Student: The target is a DUF2922 domain-containing protein from Lacticaseibacillus: MRSLSLTFKTAANKTKTLRLSAYSGDLTPDVAQKFMTALIDADQFYRDGVKQYATPVSARMIDTTSQDIWTADATA

The starting design is an antibody Fv: VH: QVQLQQPGAELVKPGASVKLSCKASGYTSTIYFIHWVKQRPGRGLEWIGRIVTVEGATKYNEKFKSKATLTVDKPSSTAYMQLSSLTSEDSAVYYCAREPAFTPFRLEYWGQGTTVTVSS VL: QAVVTQESALTTSPGETVTLTCRSSTGAVTTSNNANWVQEKPDHLFTGLIGGTSNRVPGVPARFSGSLIGNKAALTITGAQTEDEAIYFCALSYKSTWVFGGGTKLTVL

In silico complex, binder last:
Amino acid sequence: MRSLSLTFKTAANKTKTLRLSAYSGDLTPDVAQKFMTALIDADQFYRDGVKQYATPVSARMIDTTSQDIWTADATA
Amino acid sequence: QVQLQQPGAELVKPGASVKLSCKASGYTSTIYFIHWVKQRPGRGLEWIGRIVTVEGATKYNEKFKSKATLTVDKPSSTAYMQLSSLTSEDSAVYYCAREPAFTPFRLEYWGQGTTVTVSS
Amino acid sequence: QAVVTQESALTTSPGETVTLTCRSSTGAVTTSNNANWVQEKPDHLFTGLIGGTSNRVPGVPARFSGSLIGNKAALTITGAQTEDEAIYFCALSYKSTWVFGGGTKLTVL
């Protein structure tokens, strides 16, 4: 399963991460930055007066794989 | 097939507001931008603004900032544009267009447009 | 305020190669302007062709290609067909905003 993890700094220099599920294909830096810039430039996301998407930090593709070692057979 | 469904026409009075809809279907992704574009005869195309379906982040053309308000309803996959304080200058065809969030900037699919007529 | 300029009209013939251009009043067009090309056919039928300068929209025929030529964005139709008769708009981005050109009417005789 693939997910995209987008990390920002808030205006208070705290870490803010947005995780987006299930994306196929490879992302280029320019495309990832396109989406992150849209959130920053909106200037609409504040918590207790602190801008939440202030500085872009990273975009990370996370691949999770599972291998079943054993599963119960449903043939009852 | 990705489709953007818009109502064909809206007839409205000066000074009123109208809320235009753009219903999306046939998507493989739920994360995209909806752009809104105005077309008047002989005036070409004017970009009004865009909204992304995640977080609802917007960006507006400064010319339309006090005229248009963009929203999205995620459960119905419908984007909206409200036009306020209508005048005859707002009579136009208004299109929505889809740009995927995670591809190079591409205005891929367009709605058929809604014709807004402002008439006293 | 940026102005985007296109040829008002061009004529070509089936099988020929034609190039439409898109100029910015602010200077040379670069990849940061994310040039888009959109086709308008009768009854307000708009179809995206190219975005991000050269990235073809899925399903668009390979005869359509986008590039930068000199200081302009360009749409090249290699082997034009009669169904390519349409109005072609370019759009350039400037700091997350967009400006459309006036459109080029392409006639295929």
């Amino acid at each position: 399963m693939r997910s995209l993890s987008l990390t920002f700094k808030t205006a208070a220099n705290k870490t803010k991460t947005l995780r987006l599920s299930a994306y196929s294909g490879d992302l280029t830096p320019d495309v990832a930055q396109k989406f992150m810039t849209a959130l920053i430039d909106a200037d609409q996301f504040y918590r207790d007066g602190v801008k939440q998407y202030a500085t872009p930090v990273s975009a990370r593709m996370i691949d999770t794989t599972s291998q079943d070692i054993w599963t119960a057979d449903a043939t009852a | 097939q990705v489709q953007l469904q818009q109502p064909g026409a809206e007839l409205v009075k000066p000074g009123a507001s109208v809320k235009l809809s753009c219903k999306a279907s046939g998507y493989t992704s739920t994360i995209y931008f909806i752009h809104w574009v105005k077309q008047r005869p002989g005036r070409g195309l004017e970009w009004i603004g865009r909204i992304v379906t995640v977080e609802g982040a917007t960006k507006y053309n400064e010319k339309f900032k006090s005229k248009a308000t963009l929203t999205v309803d995620k459960p119905s996959s419908t984007a909206y544009m409200q036009l306020s304080s209508l005048t005859s200058e707002d009579s136009a065809v208004y299109y929505c267009a889809r740009e995927p969030a995670f591809t190079p900037f591409r205005l891929e699919y367009w709605g058929q447009g809604t014709t807004v007529t402002v008439s006293s | 305020q940026a102005v985007v300029t296109q040829e008002s009209a061009l004529t070509t013939s089936p099988g020929e190669t034609v190039t439409l251009t898109c100029r910015s009043s602010t200077g040379a067009v670069t990849t940061s302007n994310n040039a888009n090309w959109v086709q308008e056919k009768p009854d307000h039928l708009f179809t995206g062709l190219i975005g991000g300068t050269s990235n073809r929209v899925p399903g668009v025929p390979a005869r359509f290609s986008g590039s930068l030529i000199g200081n302009k964005a360009a749409l090249t139709i290699t082997g034009a067909q009669t169904e390519d008769e349409a109005i072609y708009f370019c759009a350039l981005s400037y700091k997350s905003t967009w400006v459309f050109g006036g459109g080029t009417k392409l006639t295929v005789l």

How does it sit on the target?

Tutor: The model cannot place it with confidence. All structures and outcomes here are computed predictions, untested by experiment. Numbering is sequential along each chain, and residues without a heavy-chain or light-chain label belong to the target.

Student: What does heavy-chain F102L, in CDR-H3, do?

Tutor: The phenylalanine has no reliable contacts, and replacing it is expected to hurt. The mutant also lacks a settled position, so the cause is unclear.

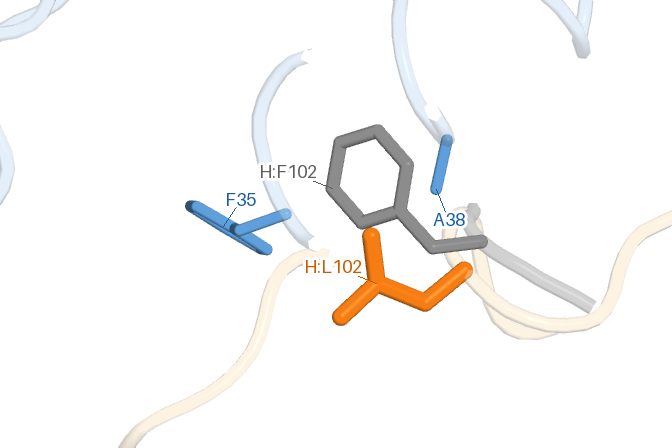
Heavy-chain F102L near F35 and A38, with the old binder laid onto the new pose, the old side chain gray, the new one orange and target residues blue. These views use one predicted model apiece and draw its polar contacts as dashes; the text counts only contacts that most of the models share.

Student: And heavy-chain A57M, in CDR-H2?

Tutor: The alanine has no clear partners either. The predicted effect is negative, with no dependable pose to explain it.

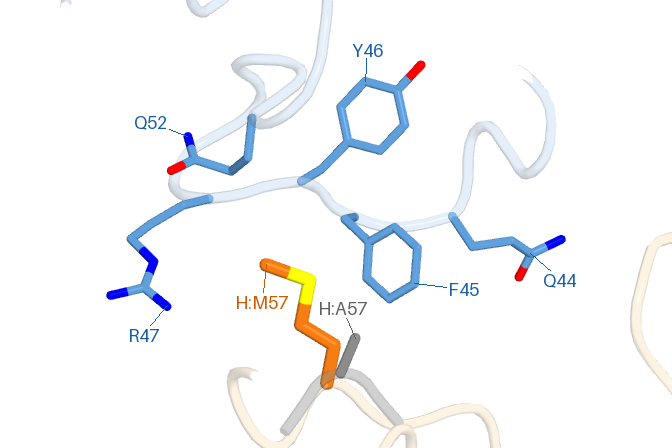
Heavy-chain A57M near Q44, F45 and Y46, with the old binder laid onto the new pose.

Student: What about heavy-chain E55M, in the same loop?

Tutor: The glutamate's contacts are likewise uncertain. This mutant is more likely to bind, by the model, and becomes the current lead. A pose emerges, with methionine against L18, L39, F45 and Y53. That hydrophobic patch probably suits a flexible nonpolar side chain better than a charge, which is costly to bury.

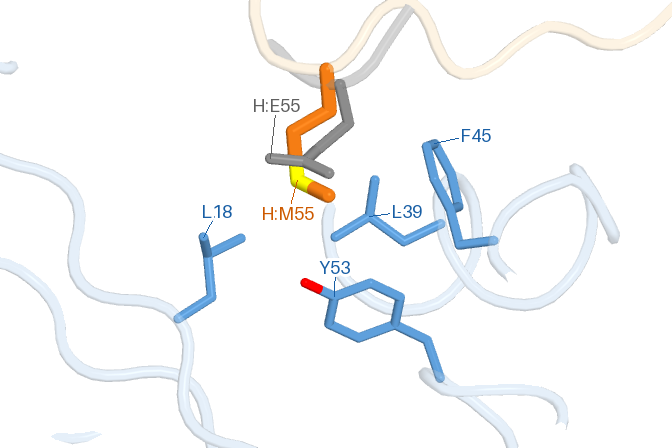
Heavy-chain E55M with L18, L39, F45 and Y53.

Student: Suppose we add heavy-chain I31N and A57M with light-chain N34D?

Tutor: The isoleucine, in CDR-H1, touches L20 and F35, and the alanine now meets L39 and F45. The CDR-L1 asparagine has no steady partner. The predicted effect is strongly negative. The pose becomes uncertain again, and no single substitution can be blamed.

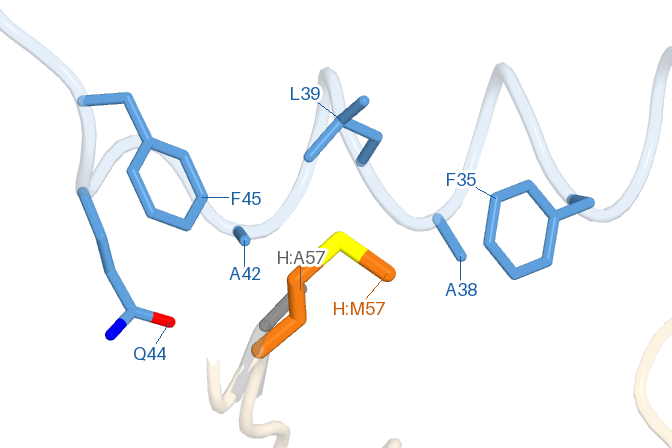
Heavy-chain A57M with F35, L39 and F45.

Student: And heavy-chain A57M alone on the current lead?

Tutor: Replacing the alanine beside L39 and F45 leaves the prediction about level, so it is not kept. Methionine also reaches F35, A38 and A42, but heavy-chain V52 loses F35 and heavy-chain F102 loses L20. Gains and losses may cancel.

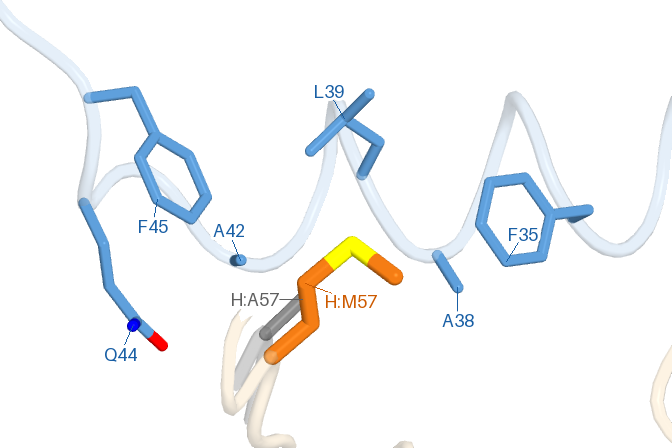
Heavy-chain A57M among A38, L39, A42 and F45.

Student: How about heavy-chain M55V, P100V and F102S?

Tutor: The methionine occupies its hydrophobic patch. In CDR-H3, the proline's backbone hydrogen-bonds to K34, and the phenylalanine touches L4, L20, Y23, V31 and F35. The predicted effect is roughly neutral, and the current lead stays. Heavy-chain V55 meets F35 and L39, the K34 bond survives, and serine only grazes V31 and K34. Heavy-chain T30 gains contact with Y23 and hydrogen bonds to S24, perhaps offsetting the lost packing.

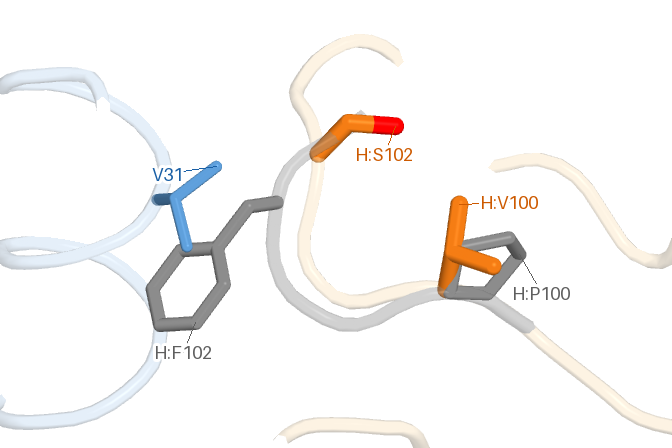
Heavy-chain F102S and P100V with V31, the old binder laid onto the new pose.

Student: What happens with heavy-chain I31N, F102L and T103G?

Tutor: The isoleucine and phenylalanine share L20 and F35, while the threonine's backbone bonds to K34. The combination is expected to help and becomes the current lead. Asparagine only brushes L20 and F35. Leucine nestles against L4, Y23, L27 and F35, with a backbone hydrogen bond to Y23. Glycine keeps the K34 bond, while heavy-chain P104 gains one and heavy-chain A101 loses one. Glycine may let the loop settle differently, but the credit cannot be divided.

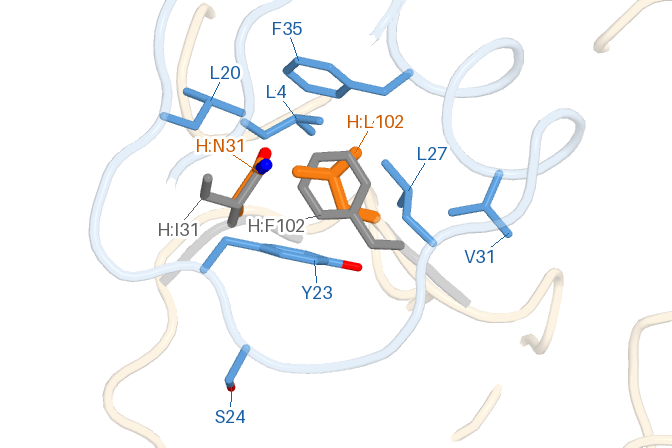
Heavy-chain F102L and I31N with L4, L20, Y23, L27 and F35.

Student: And heavy-chain V54L, in CDR-H2?

Tutor: The valine makes no lasting contact. The predicted effect is positive, making this mutant the current lead. Leucine just reaches L20 and F35. Its extra length may cover a little hydrophobic surface, though such light contact explains little.

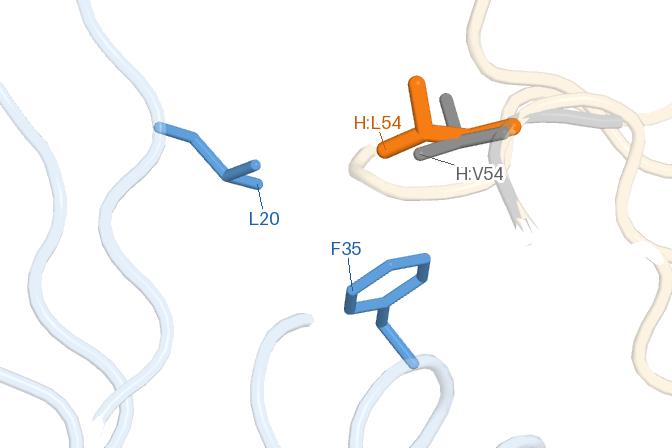
Heavy-chain V54L with L20 and F35.

Student: What about heavy-chain V52L, A57M and F105Q?

Tutor: In CDR-H2, the valine touches F35 and the alanine L39 and F45. The CDR-H3 phenylalanine lies along D30, V31 and K34. By the model, this mutant is far less likely to bind. Leucine retains F35 and methionine adds A42, but glutamine finds no steady partner, and heavy-chain F33 loses K34 and A38. Removing the ring from the target helix is a plausible cause, though not isolated.

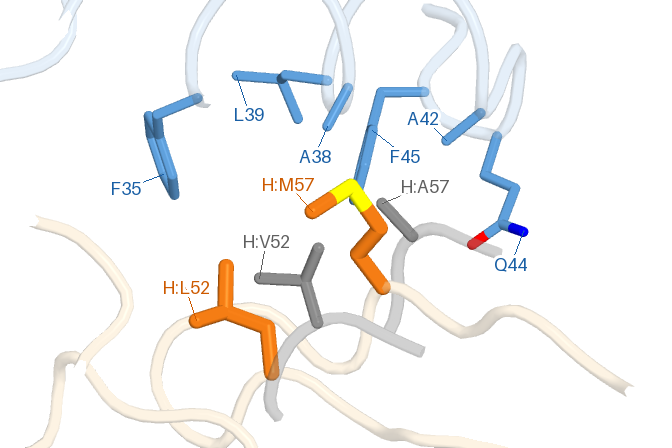
Heavy-chain A57M and V52L with F35, L39, A42 and F45.

Student: How does heavy-chain A57M fare by itself now?

Tutor: The alanine still rests against L39 and F45, and here the substitution is expected to hurt. Methionine again adds F35, A38 and A42, but heavy-chain F33 and R50 lose A38, and heavy-chain M55 loses Y53. The larger side chain seems to gain contacts at its neighbours' expense.

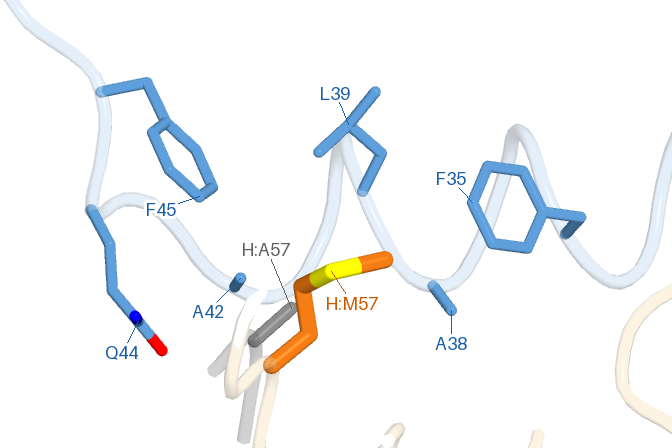
Heavy-chain A57M beside F35, A38, L39, A42 and F45.

Student: And heavy-chain L102V?

Tutor: The leucine spans L4, Y23, L27 and F35. Shortening it makes the design less likely to bind, by the model. Valine keeps only L4 and F35, and the salt bridge from heavy-chain K59 to D41 disappears. Reach probably matters in this loop, although serine was tolerated alongside different substitutions.

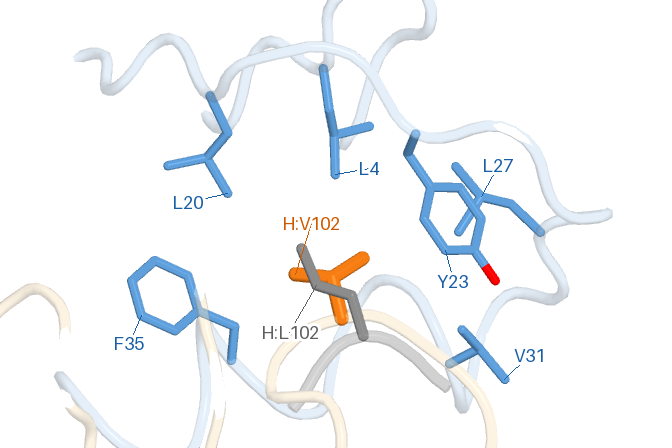
Heavy-chain L102V with L4, Y23, L27 and F35.

Student: What about heavy-chain A101F, next door?

Tutor: The alanine touches F35. The predicted effect is negative. Phenylalanine adds L20, but heavy-chain N31 and L102 lose F35, and the D41 salt bridge goes. The ring may crowd a surface that several residues share.

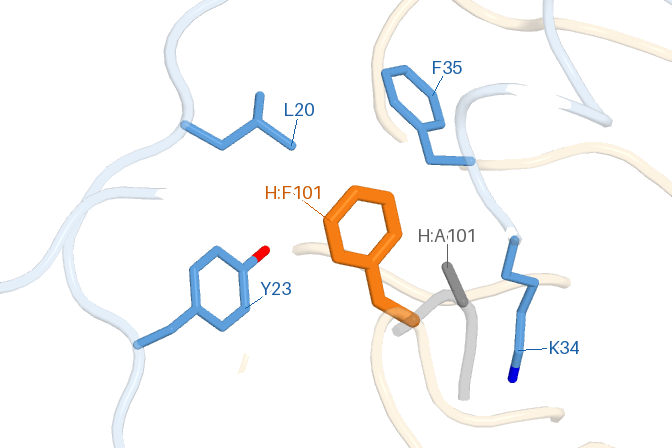
Heavy-chain A101F with L20, Y23, K34 and F35.

Student: And heavy-chain G103S?

Tutor: The glycine bonds to K34 through its backbone. Serine is expected to hurt badly. It keeps that bond, but heavy-chain P104 loses its own, heavy-chain F105 loses V31, and the D41 salt bridge breaks. This version of the loop may need a backbone shape that glycine adopts easily, even though earlier designs accommodate threonine.

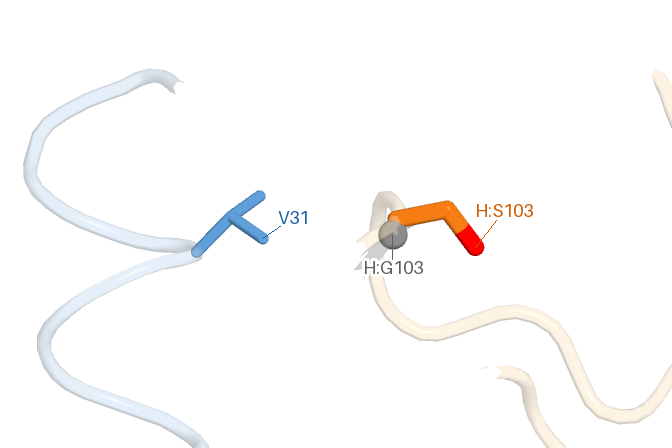
Heavy-chain G103S with V31.

Student: What does heavy-chain F33W do in CDR-H1?

Tutor: The phenylalanine sits against K34 and A38. The model makes this mutant much less likely to bind. Tryptophan adds F35, but heavy-chain N31 loses F35, heavy-chain R50 loses A38, and heavy-chain G56 loses its backbone bond to Q44. The bigger ring may push its neighbours off the target.

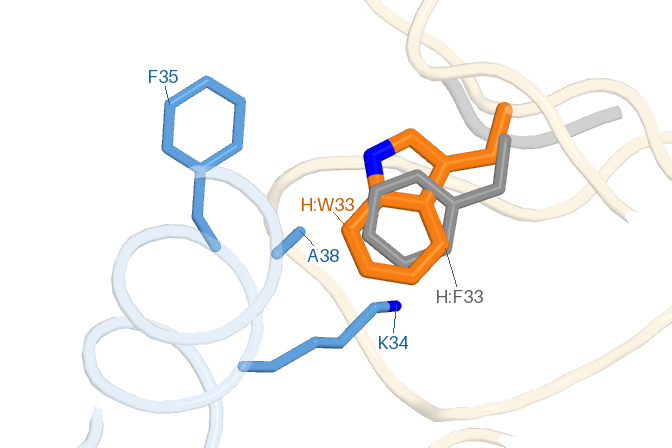
Heavy-chain F33W with K34, F35 and A38.

Student: Suppose we combine heavy-chain L54A, M55V and A57Q?

Tutor: The leucine skims L20 and F35, the methionine covers L18, L39, F45 and Y53, and the alanine shares L39 and F45. The predicted effect is large and negative. No reliable pose remains. Trimming nonpolar side chains while adding a polar one probably undermines this hydrophobic contact, though their separate roles are unknown.

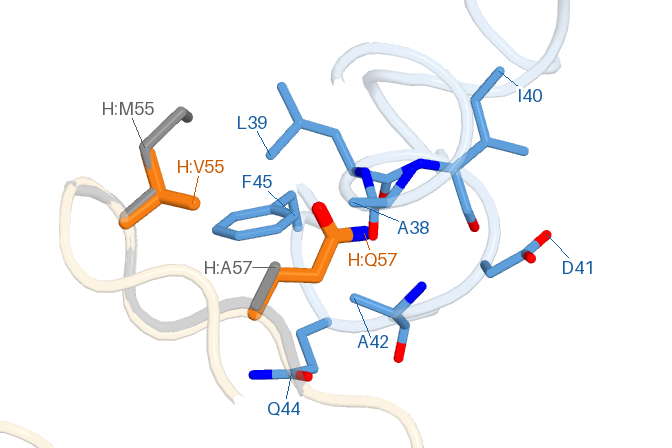
Heavy-chain A57Q and M55V near L39, A42 and F45, with the mutant laid onto the earlier design's pose.

Student: How about heavy-chain A57M with light-chain S93I and S96L?

Tutor: The alanine meets L39 and F45. In CDR-L3, light-chain S93 has no stable contact, and light-chain S96 grazes T37 and D41. Together the substitutions are expected to hurt. Leucine sits more closely against T37 and D41, while isoleucine finds no partner. Methionine spreads along the helix, and heavy-chain F33 and R50 lose A38, as with heavy-chain A57M alone, suggesting the same crowding.

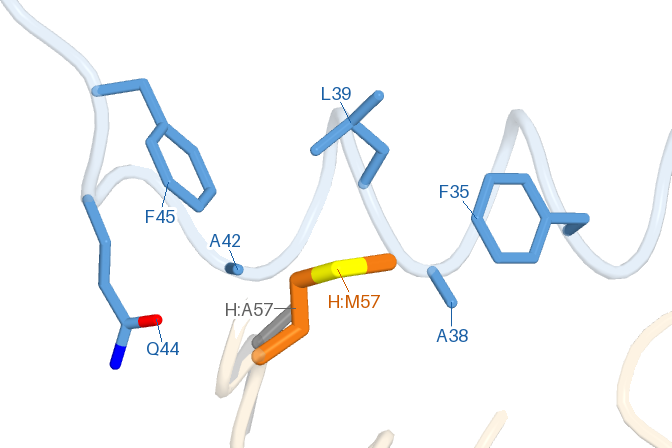
Heavy-chain A57M with F35, A38, L39, A42 and F45.

Student: And heavy-chain L54F, T58N and F105V?

Tutor: The leucine brushes L20 and F35, the CDR-H2 threonine hydrogen-bonds to Q44 through backbone and side chain, and the phenylalanine covers D30, V31 and K34. Binding is predicted to be far less likely. The new ring meets L18 and L20, but asparagine loses the side-chain bond, valine reaches only K34, and the D41 salt bridge is gone. Any of these losses could contribute.

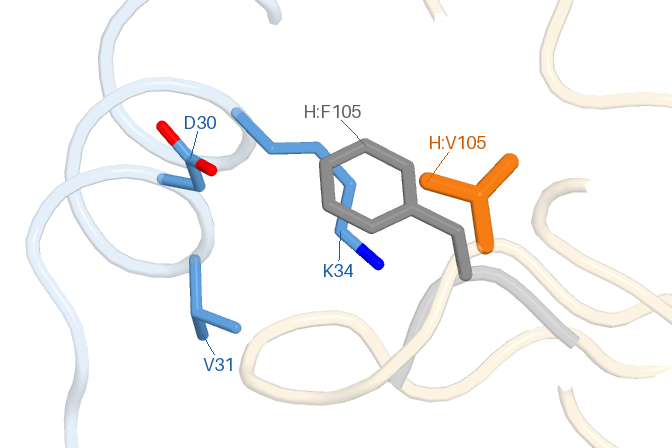
Heavy-chain F105V with D30, V31 and K34.

Student: Which design comes out best overall?

Tutor: The one carrying heavy-chain I31N, V54L, E55M, F102L and T103G: VH: QVQLQQPGAELVKPGASVKLSCKASGYTSTNYFIHWVKQRPGRGLEWIGRIVTLMGATKYNEKFKSKATLTVDKPSSTAYMQLSSLTSEDSAVYYCAREPALGPFRLEYWGQGTTVTVSS VL: QAVVTQESALTTSPGETVTLTCRSSTGAVTTSNNANWVQEKPDHLFTGLIGGTSNRVPGVPARFSGSLIGNKAALTITGAQTEDEAIYFCALSYKSTWVFGGGTKLTVL

By the model, it is far more likely to bind than the start, with moderate confidence in its interface.

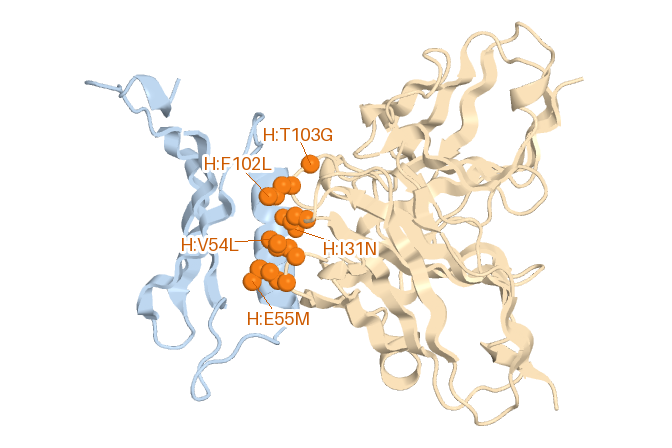
The whole final complex, with the target pale blue, the binder pale orange and side chains that differ from the start as orange spheres.

Student: So what does this target want from a binder?

Tutor: The predictions favor fitted nonpolar side chains around the helix bearing F35. That means methionine at heavy-chain 55 for L18, L39, F45 and Y53, leucine at heavy-chain 54 and 102, and phenylalanine at heavy-chain 33 and 105.

Polar contacts frame this packing. K34 bonds to the CDR-H3 backbone and forms a salt bridge with heavy-chain E99, D41 pairs with heavy-chain K59, and Q44 bonds to heavy-chain G56 and T58.

The predictions also favor keeping glycine at heavy-chain 103, and avoiding glutamate at heavy-chain 55 or extra bulk at heavy-chain 33, 57 and 101, where larger side chains gain contacts while their neighbours lose them.